# Designing a minibinder against an efflux pump adaptor domain

How can a small helical protein cover exposed hydrophobic side chains without leaving the polar groups among them unpaired? That is the problem posed by this site, a patch of loops, strands and helices on a Bacteroidota protein containing the barrel-sandwich domain of an RND efflux pump membrane fusion protein. Nothing here is measured: all structures and binding effects are model predictions.

Target sequence: MKRLFTILILLPALTACRDNDKKYDASGRFEATELIISSEANGKVMELWAEEGVKVDSGSVLGYIDTIQLSLQKRRLLVGNQAVRARRADVSKQIAVLKQQVTNLEVERERAQKLVKADAGNRKTLEDIEAQIHTLQRQIEAQRSALENGNLSADKEGAAIEIQVAQTEDLIRKSIIVAPISGTISVKYVNRGEFRGIGQPLLKMADMDNLILRAYVSAKDLSGIKVGDEVALYTGFDEETIKEYKGVISWISQEAEFTPKNIQSRDQRSNLVYAVKISVKNDGYIKMGMYGDVKFKKSNQ

Starting binder: SSSFSVEEVIERLRERLEQLMARLREMGRDELLEEAEEALEEINEALEEYENKGMSFPEIQPELAEFIVFFQVIAYAVEQ

Predicted structure:
């Protein structure tokens, strides 16, 4: 083939080659959405069961990071909350003595009032008893208010500790290494026993079920396509095993690009292309970086 | 299911915990042994609810996290 093209670069061969050049409307390469799974906790990687090349489902548990210090912190907070709750007063029990004194004086007030109504009692004695009752009632309300404010303060402190417990529980949950999407583990950055801080990479994975063909479309063909259009995709390892897939245009670039080249010619300056992304479901055949060809509907040759 | 499913991870950890519980029994650590039995009951109930009610992973993740924490505590206690 190479020697025939070199030696036979004459009029007939050039004409035949040009007639076959536009069998497809666009070409590109398949990409996968990639994700770096980073640590959300500080600590030693205690387990990391995932290995490179393994397919995992969304929500799979891939390992975990050491949580012993967070567990101890949570335990200290829970014990502290118990201590705060133990400071609450039983308001009714603590004012019971003063309440009994009021009850006793109410009996005396009734006796004195009966004597005054029967013209056998001193009104000053009744007024003195009533004044004592009012004084004790004010004392009861002052003590009740102080105890209730103390209980409210303890309740608010306890609620603050409960928030700290919830924060610690959230950090503990973040120690579980979880696959956020379905896909294949492409890189393992750490091994069991290594330390990782928050934000440091653990694994890299790729969504191999939902691929994107990044193709380049000529400016003249651009007017005939739009986001949402269904297209036919063709790929294979050789021309005898080409498989057809259905794809949907998900994105069209707003910026033109020149054909990739080190040196631009005058003809290449007129060949502007636009990148398009075409979503496709993978049956497991397509690998990242495979070449793919596109036919648009109503595209001619 | 896969070897990384919630069910498979819990089963793997339960087996390892049961081995540690045999060690706790030999060491006479009855309080920790009782706590381990309670943790097994809690995770078994959570797993049953997960499987029967179609729970999502975020719904069972707190229970799994608590089980992993407890497993690590027991593993450290046996090593000491």
């Amino acid at each position: 083939m190479k020697r025939l093209f070199t030696i036979l670069i004459l009029l007939p061969a050039l004409t035949a080659c040009r007639d076959n050049d536009k069998k497809y409307d666009a070409s590109g390469r398949f990409e996968a959405t990639e994700l770096i799974i980073s640590s959300e906790a500080n600590g030693k990687v205690m387990e990391l069961w995932a290995e490179e090349g393994v397919k995992v489902d969304s929500g799979s548990v891939l390992g975990y990071i050491d949580t012993i210090q967070l567990s101890l912190q949570k335990r200290r907070l829970l014990v502290g909350n118990q201590a705060v709750r133990a400071r609450r007063a039983d308001v009714s029990k603590q004012i019971a003595v003063l309440k009994q004194q009021v009850t006793n004086l109410e009996v005396e007030r009734e006796r004195a009032q009966k004597l005054v109504k029967a013209d056998a009692g001193n009104r000053k004695t009744l007024e003195d008893i009533e004044a004592q009752i009012h004084t004790l009632q004010r004392q009861i309300e002052a003590q009740r208010s102080a105890l209730e404010n103390g209980n409210l303060s303890a309740d608010k402190e306890g609620a603050a500790i409960e928030i700290q417990v919830a924060q610690t529980e959230d950090l503990i949950r973040k120690s579980i290494i979880v696959a956020p999407i379905s896909g294949t583990i492409s890189v393992k950055y750490v091994n069991r026993g290594e330390f990782r801080g928050i934000g440091q990479p653990l694994l890299k994975m790729a969504d191999m079920d939902n691929l994107i063909l990044r193709a380049y479309v000529s400016a003249k063909d651009l007017s005939g396509i739009k986001v949402g259009d269904e297209v036919a995709l063709y790929t294979g390892f050789d021309e005898e095993t080409i498989k057809e897939y259905k794809g949907v245009i998900s994105w069209i670039s707003q910026e033109a690009e020149f054909t990739p080249k080190n040196i631009q010619s005058r003809d290449q300056r007129s060949n502007l292309v636009y990148a398009v992304k075409i979503s496709v479901k993978n049956d497991g055949y397509i690998k990242m970086g495979m070449y793919g060809d596109v036919k648009f509907k109503k595209s001619n040759q | 299911s896969s070897s990384f499913s919630v069910e498979e991870v819990i089963e793997r950890l339960r087996e390892r915990l049961e081995q540690l519980m045999a060690r706790l029994r030999e060491m006479g650590r009855d309080e920790l042994l009782e706590e381990a039995e309670e943790a097994l009951e809690e995770i078994n109930e959570a797993l049953e609810e997960y499987e029967n009610k179609g729970m999502s992973f975020p719904e069972i993740q707190p229970e799994l996290a608590e089980f992993i924490v407890f497993f690590q505590v027991i593993a450290y206690a046996v090593e000491q």

Every candidate makes swaps in the running best, initially the 80-residue starting binder, and is compared with it.

## Candidate 1

Problem: What do p.Leu64Met and p.Val69Lys do in the binder's third helix?

Solution: The pair is computed to be strongly unfavorable. Binder Leu64 originally rests on target Ile176, and binder Val69 on target Thr67 and Ile172; afterwards, no reliable pose emerges. Burying lysine's charge may be costly, though neither swap is tested alone.

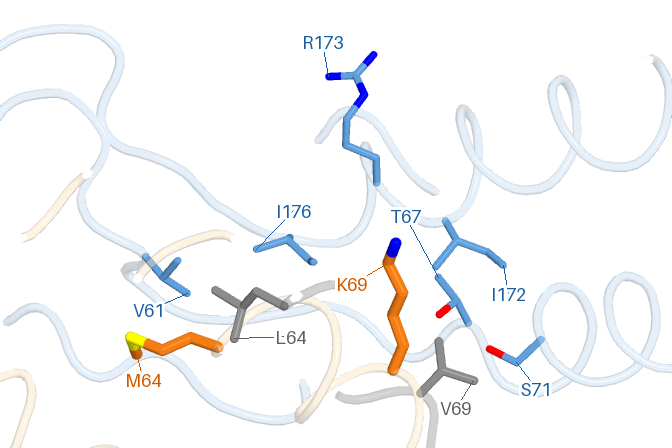
Swaps p.Leu64Met and p.Val69Lys near target Ile172 and Ile176, with old side chains gray, new ones orange and target residues blue. Here and below, any dashes link polar atoms that lie close in one sampled model; the description keeps to bonds found in a majority of the models.

## Candidate 2

Problem: How do p.Pro62Ala and p.Gln72Phe fare in the same helix?

Solution: Together they are computed to be unfavorable. Binder Pro62 starts against target Arg173, while binder Gln72 touches target Tyr64 and Ile68 and hydrogen-bonds to Thr67. Phenylalanine cannot supply that bond, which may contribute to the now uncertain pose.

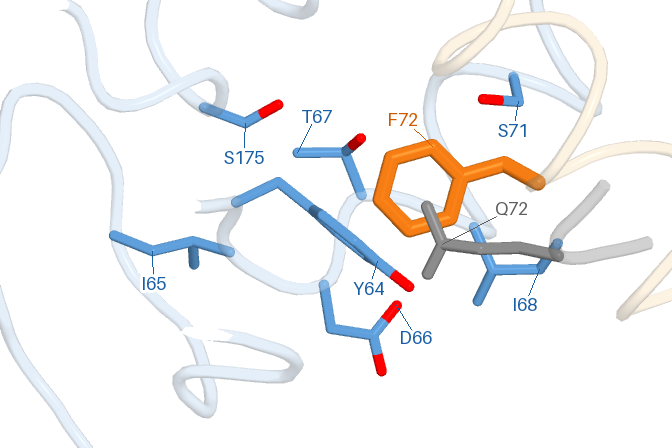
Swap p.Gln72Phe beside target Tyr64, Thr67 and Ile68.

## Candidate 3

Problem: What follows from p.Gln61Asp, p.Ala65Ile and p.Gln72Val?

Solution: The computed effect is very unfavorable. Beforehand, binder Gln61 hydrogen-bonds to the backbone of target Arg173, and binder Ala65 lies against that residue. The candidate cannot be placed with confidence; losing both glutamine amides and adding β-branched residues to a helix are possible causes.

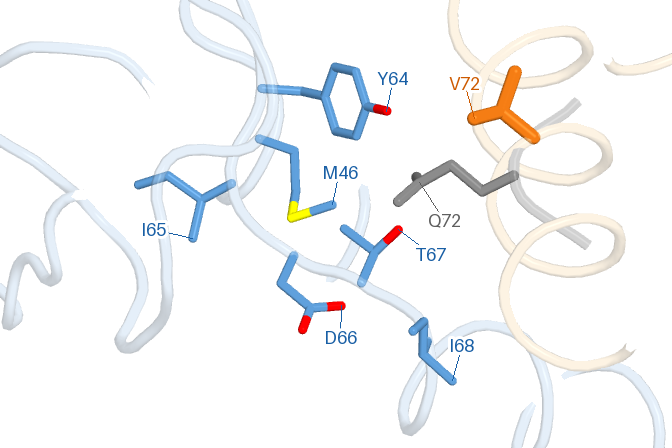
Swap p.Gln72Val near target Tyr64, Asp66 and Thr67.

## Candidate 4

Problem: What happens with p.Phe4Arg, p.Ile68Leu and p.Gln72His?

Solution: This set is computed to be highly unfavorable. Binder Phe4, in the N-terminal loop, normally nestles among target Trp49, Ala50, Val54, Val56 and Leu62, and binder Ile68 meets target Tyr64 and Ile176. No dependable pose remains. Arginine seems ill suited to that hydrophobic cluster, but any of the swaps could contribute.

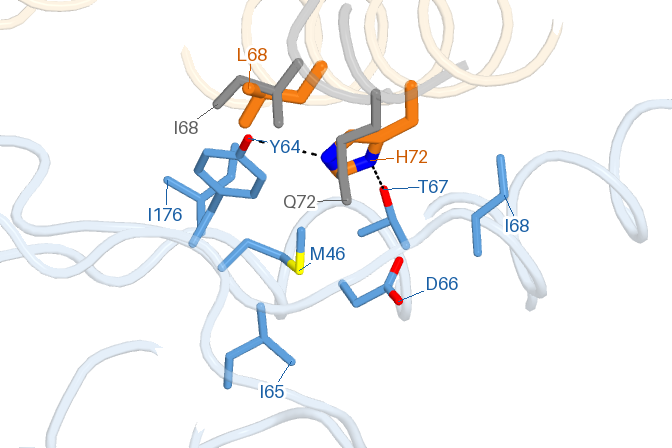
Swaps p.Gln72His and p.Ile68Leu near target Tyr64, Thr67 and Ile176.

## Candidate 5

Problem: What do p.Ser3His in the N-terminal loop and p.Val9Pro in the first helix bring?

Solution: They are computed to be favorable and enter the running best. Unlike serine, binder His3 engages the target, touching Lys55 and hydrogen-bonding to Asp57. Binder Pro9 keeps valine's contact with target Trp49 but leaves Val61.

The pose shifts: binder Phe4 gives up its backbone hydrogen bond to target Val61 and, with binder Ser2, pairs with the backbone of target Lys55. This strand-like pairing may underlie the gain.

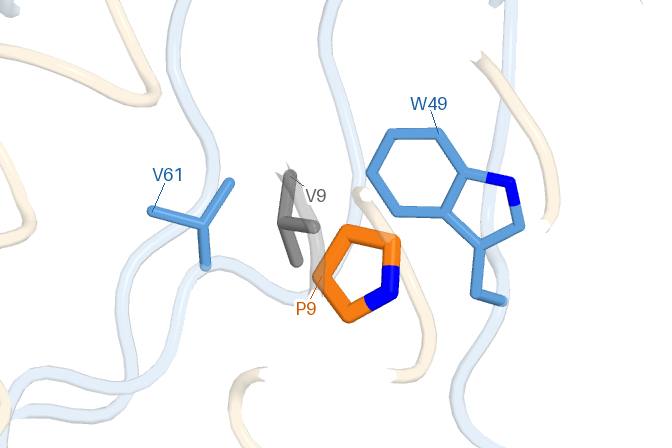
Swap p.Val9Pro with target Trp49 and Val61.

## Candidate 6

Problem: How do p.Glu8Tyr in the first helix and p.Ala75Arg in the third compare?

Solution: The computed result is favorable, so both carry forward. Neither old residue has a lasting target contact. Binder Tyr8 now lies against target Trp49, plausibly covering more of its ring, while binder Arg75 only grazes target Met46 and Asp66. Binder Gln72 also moves its hydrogen bonding from target Thr67 to Tyr64.

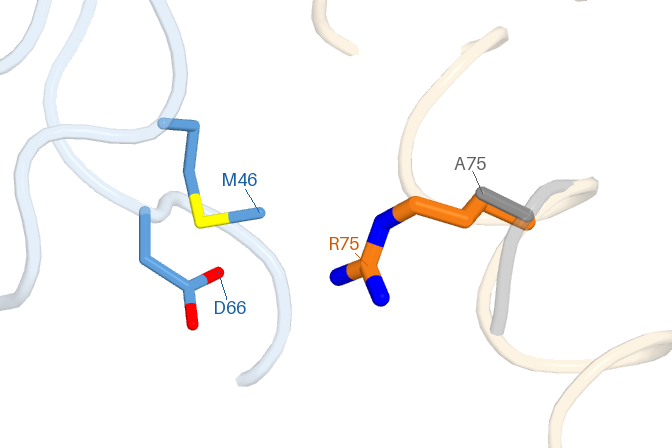
Swap p.Ala75Arg near target Met46 and Asp66.

## Candidate 7

Problem: What comes of p.Tyr76Val and p.Gln80Leu near the binder's C-terminus?

Solution: This candidate is computed to be unfavorable. Binder Tyr76 spans Ile68 and Leu72 on a target helix, whereas valine reaches only Ile68. Binder position 80 stays essentially off the target either way, so reduced hydrophobic coverage is the likelier cause.

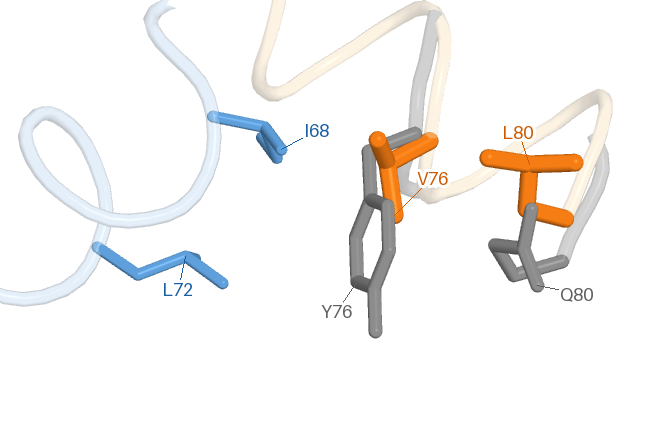
Swaps p.Tyr76Val and p.Gln80Leu, with target Ile68 and Leu72.

## Candidate 8

Problem: What is the effect of p.His3Lys, p.Phe57Thr and p.Leu64Ile?

Solution: Computed to be favorable, this trio joins the running best. Binder Lys3 trades histidine's hydrogen bond for a salt bridge with target Asp57. In the third helix, binder Thr57 keeps only Gly59 of the target's Gly59–Val61 stretch that phenylalanine covers, and binder Ile64 touches target Val61 as leucine does. Binder Pro9 gains target Val61. The charge pair may help, but its share is not isolated.

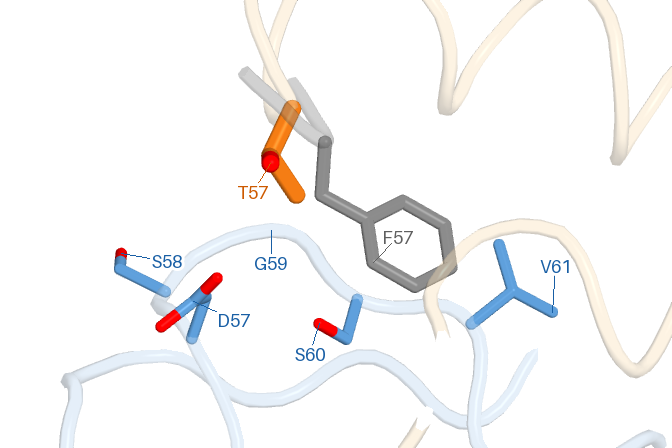
Swap p.Phe57Thr beside target Gly59, Ser60 and Val61.

## Candidate 9

Problem: How does the binder respond to p.Lys3His, p.Val69Leu and p.Gln72Phe?

Solution: The response is computed to be strongly unfavorable. In the running best, binder Val69 fits against target Ser71 and Ile172, and binder Gln72 hydrogen-bonds to target Asp66. The new pose is unreliable. Histidine is accommodated in candidate 5, so the helix swaps are the stronger suspects.

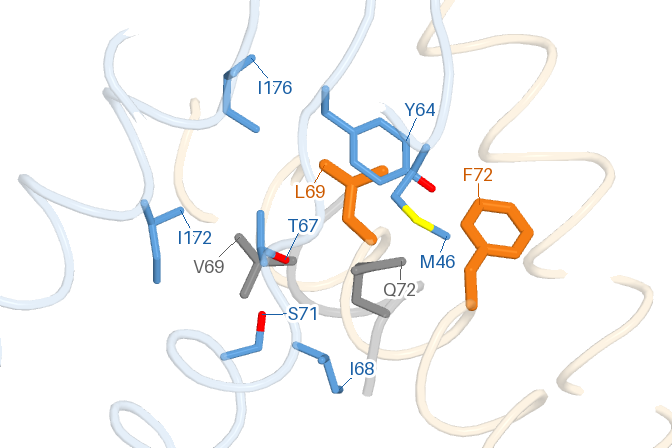
Swaps p.Gln72Phe and p.Val69Leu overlaid on the earlier pose, near target Tyr64, Ser71 and Ile172.

## Candidate 10

Problem: What do p.Gln61Ser and p.Ala65Tyr do together?

Solution: Their computed effect is unfavorable. Binder Gln61 lies across target Gly59, Val61 and Val178; serine instead hydrogen-bonds to the Gly59 backbone. Binder Tyr65 extends alanine's contact with target Ile176 to Val61 and Val178, but apparently does not compensate. Binder Glu66 also approaches the like-charged target Glu169.

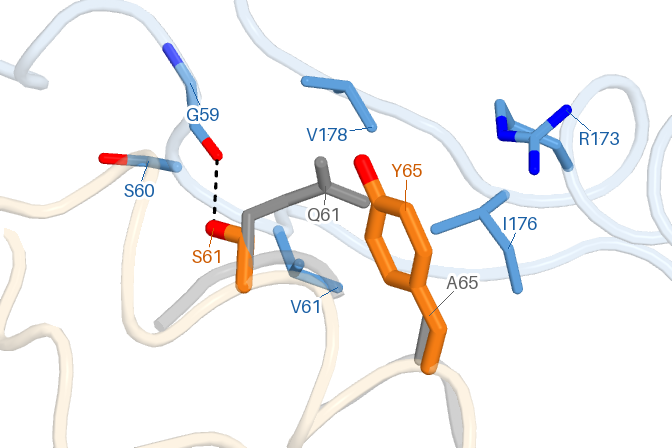
Swaps p.Gln61Ser and p.Ala65Tyr near target Gly59, Val61, Ile176 and Val178.

## Candidate 11

Problem: What if p.Ala65Tyr accompanies p.Gln72Phe?

Solution: That pairing is computed to be very unfavorable, with no trustworthy pose. Binder Tyr65 still allows a pose in candidate 10, so suspicion falls on replacing binder Gln72, whose amide pairs with target Asp66.

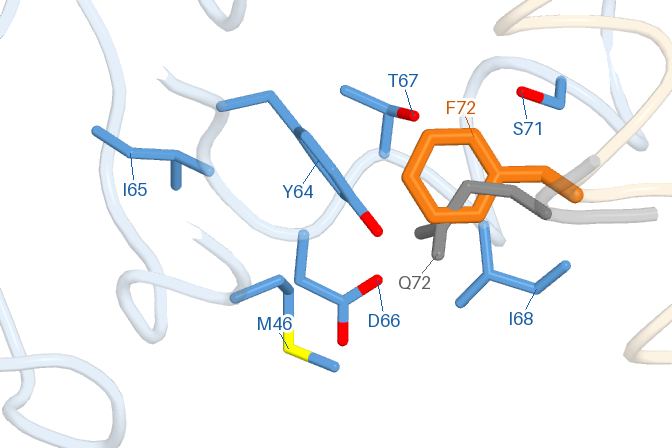
Swap p.Gln72Phe near target Tyr64, Asp66 and Thr67.

## Candidate 12

Problem: How does p.Gln61Ser fare with p.Glu34Ala in the second helix?

Solution: The outcome is computed to be unfavorable. Binder position 34 has no persistent target contact before or after. Binder Ser61 again exchanges glutamine's packing for a hydrogen bond to target Gly59, and binder Tyr8 loses target Trp49. Serine is probably too short to cover target Val61 and Val178.

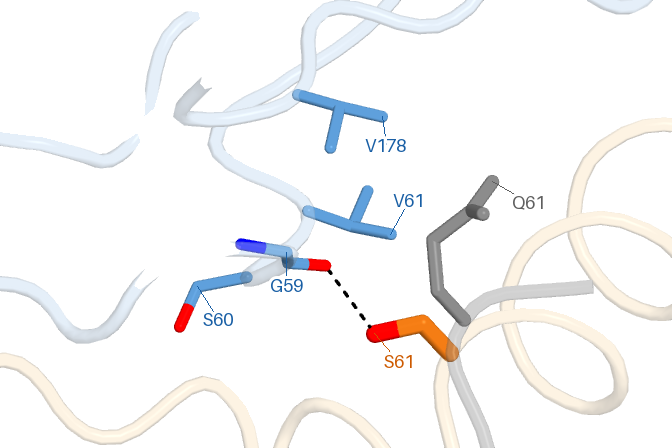
Swap p.Gln61Ser with target Gly59, Val61 and Val178.

## Candidate 13

Problem: What results from p.Phe4Leu, p.Gln61Ser and p.Gln72Phe?

Solution: The combination is computed to be highly unfavorable, and its placement is uncertain. Binder Ser61 permits a pose elsewhere, which points toward the loss of binder Phe4's ring beside target Trp49, binder Gln72's bond to target Asp66, or both.

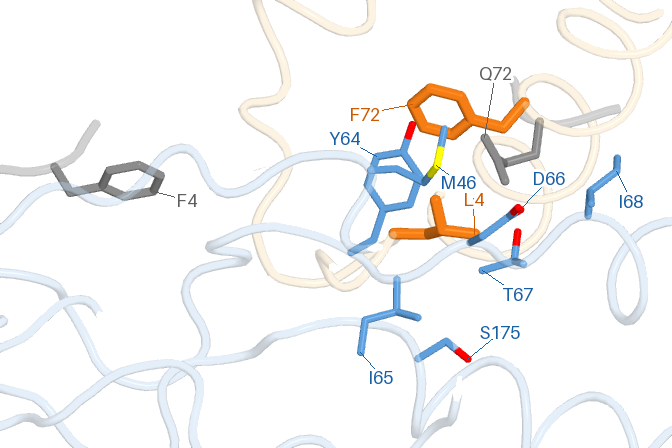
Swaps p.Phe4Leu and p.Gln72Phe overlaid on the earlier pose, with target Tyr64, Asp66 and Thr67.

## Candidate 14

Problem: What changes with p.Lys3Arg and p.Val73Ile?

Solution: These swaps are computed to be roughly neutral, and the running best stands. Binder Arg3 preserves the salt bridge to target Asp57 and adds contact with target Lys55, perhaps offset by their like charges. In the third helix, binder Ile73 meets target Ser71 and Arg75 just as valine does.

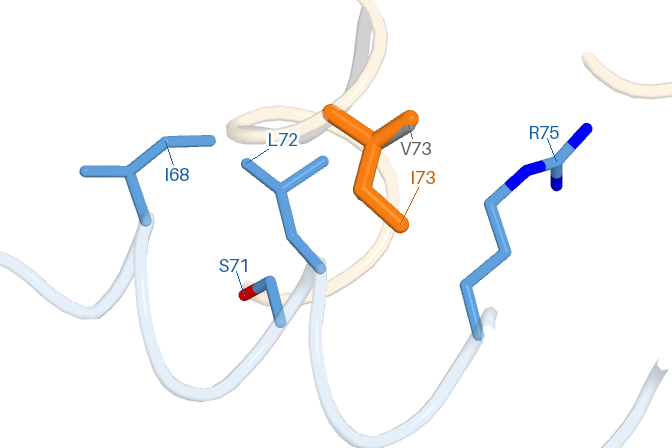
Swap p.Val73Ile near target Ser71 and Arg75.

## Candidate 15

Problem: What do p.Ser2Met, p.Phe4Ile and p.Leu13Phe produce?

Solution: They are computed to be strongly unfavorable. Binder Met2 and Ile4 retain the backbone pairing with target Lys55, and binder Phe13 adds target Tyr64 to leucine's Trp49 contact. However, binder Ile4 misses target Ser60, Val61 and Leu62, which phenylalanine reaches, and some third-helix contacts vanish. An underfilled hydrophobic cluster is a plausible, unisolated cause.

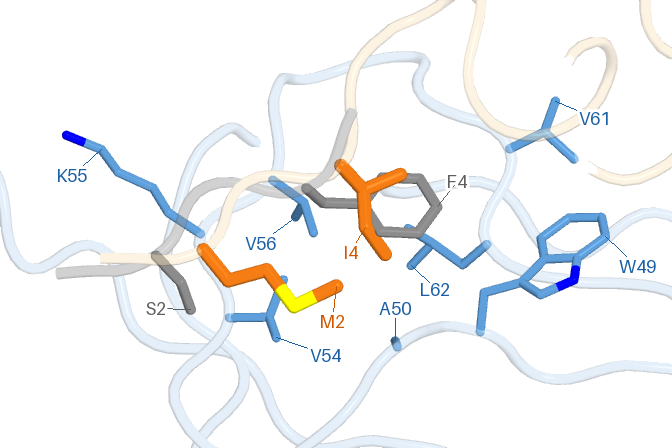
Swaps p.Phe4Ile and p.Ser2Met near target Trp49, Lys55, Val61 and Leu62.

## What this target wants

The overall best is candidate 8, computed to be far more favorable than the start, with a confidently predicted interface. It carries p.Ser3Lys, p.Glu8Tyr, p.Val9Pro, p.Phe57Thr, p.Leu64Ile and p.Ala75Arg.

Final binder: SSKFSVEYPIERLRERLEQLMARLREMGRDELLEEAEEALEEINEALEEYENKGMSTPEIQPEIAEFIVFFQVIRYAVEQ

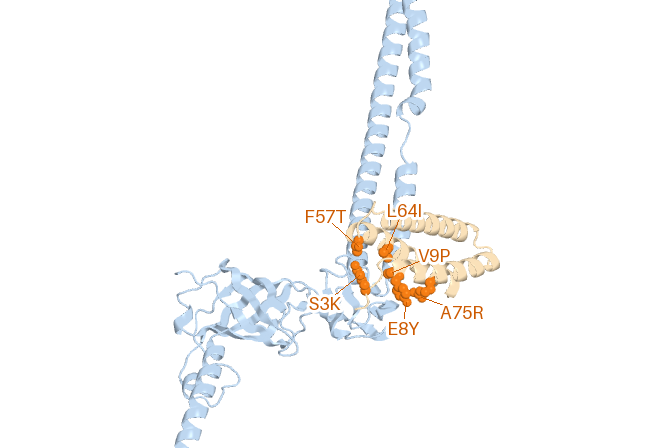
The final complex, with the target pale blue, the binder pale orange and side chains changed from the start as orange spheres.

At the binder's N-terminus, the predictions favor backbone pairing with target Lys55, lysine or arginine at position 3 facing target Asp57, and phenylalanine at 4 filling the hydrophobic cluster. Binder Tyr8, Pro9, Arg12 and Leu13 surround target Trp49, while binder Arg16 and Glu35 pair with target Glu47 and Arg75, respectively.

Along the third helix, they favor Gln61's reach, compact nonpolar residues at 64, 65, 68, 69 and 73, a hydrogen-bonding Gln72, and a large ring at 76. They argue against shortening binder residues 61 or 76 and against replacing Phe4 or Gln72, although these positions only ever change alongside others.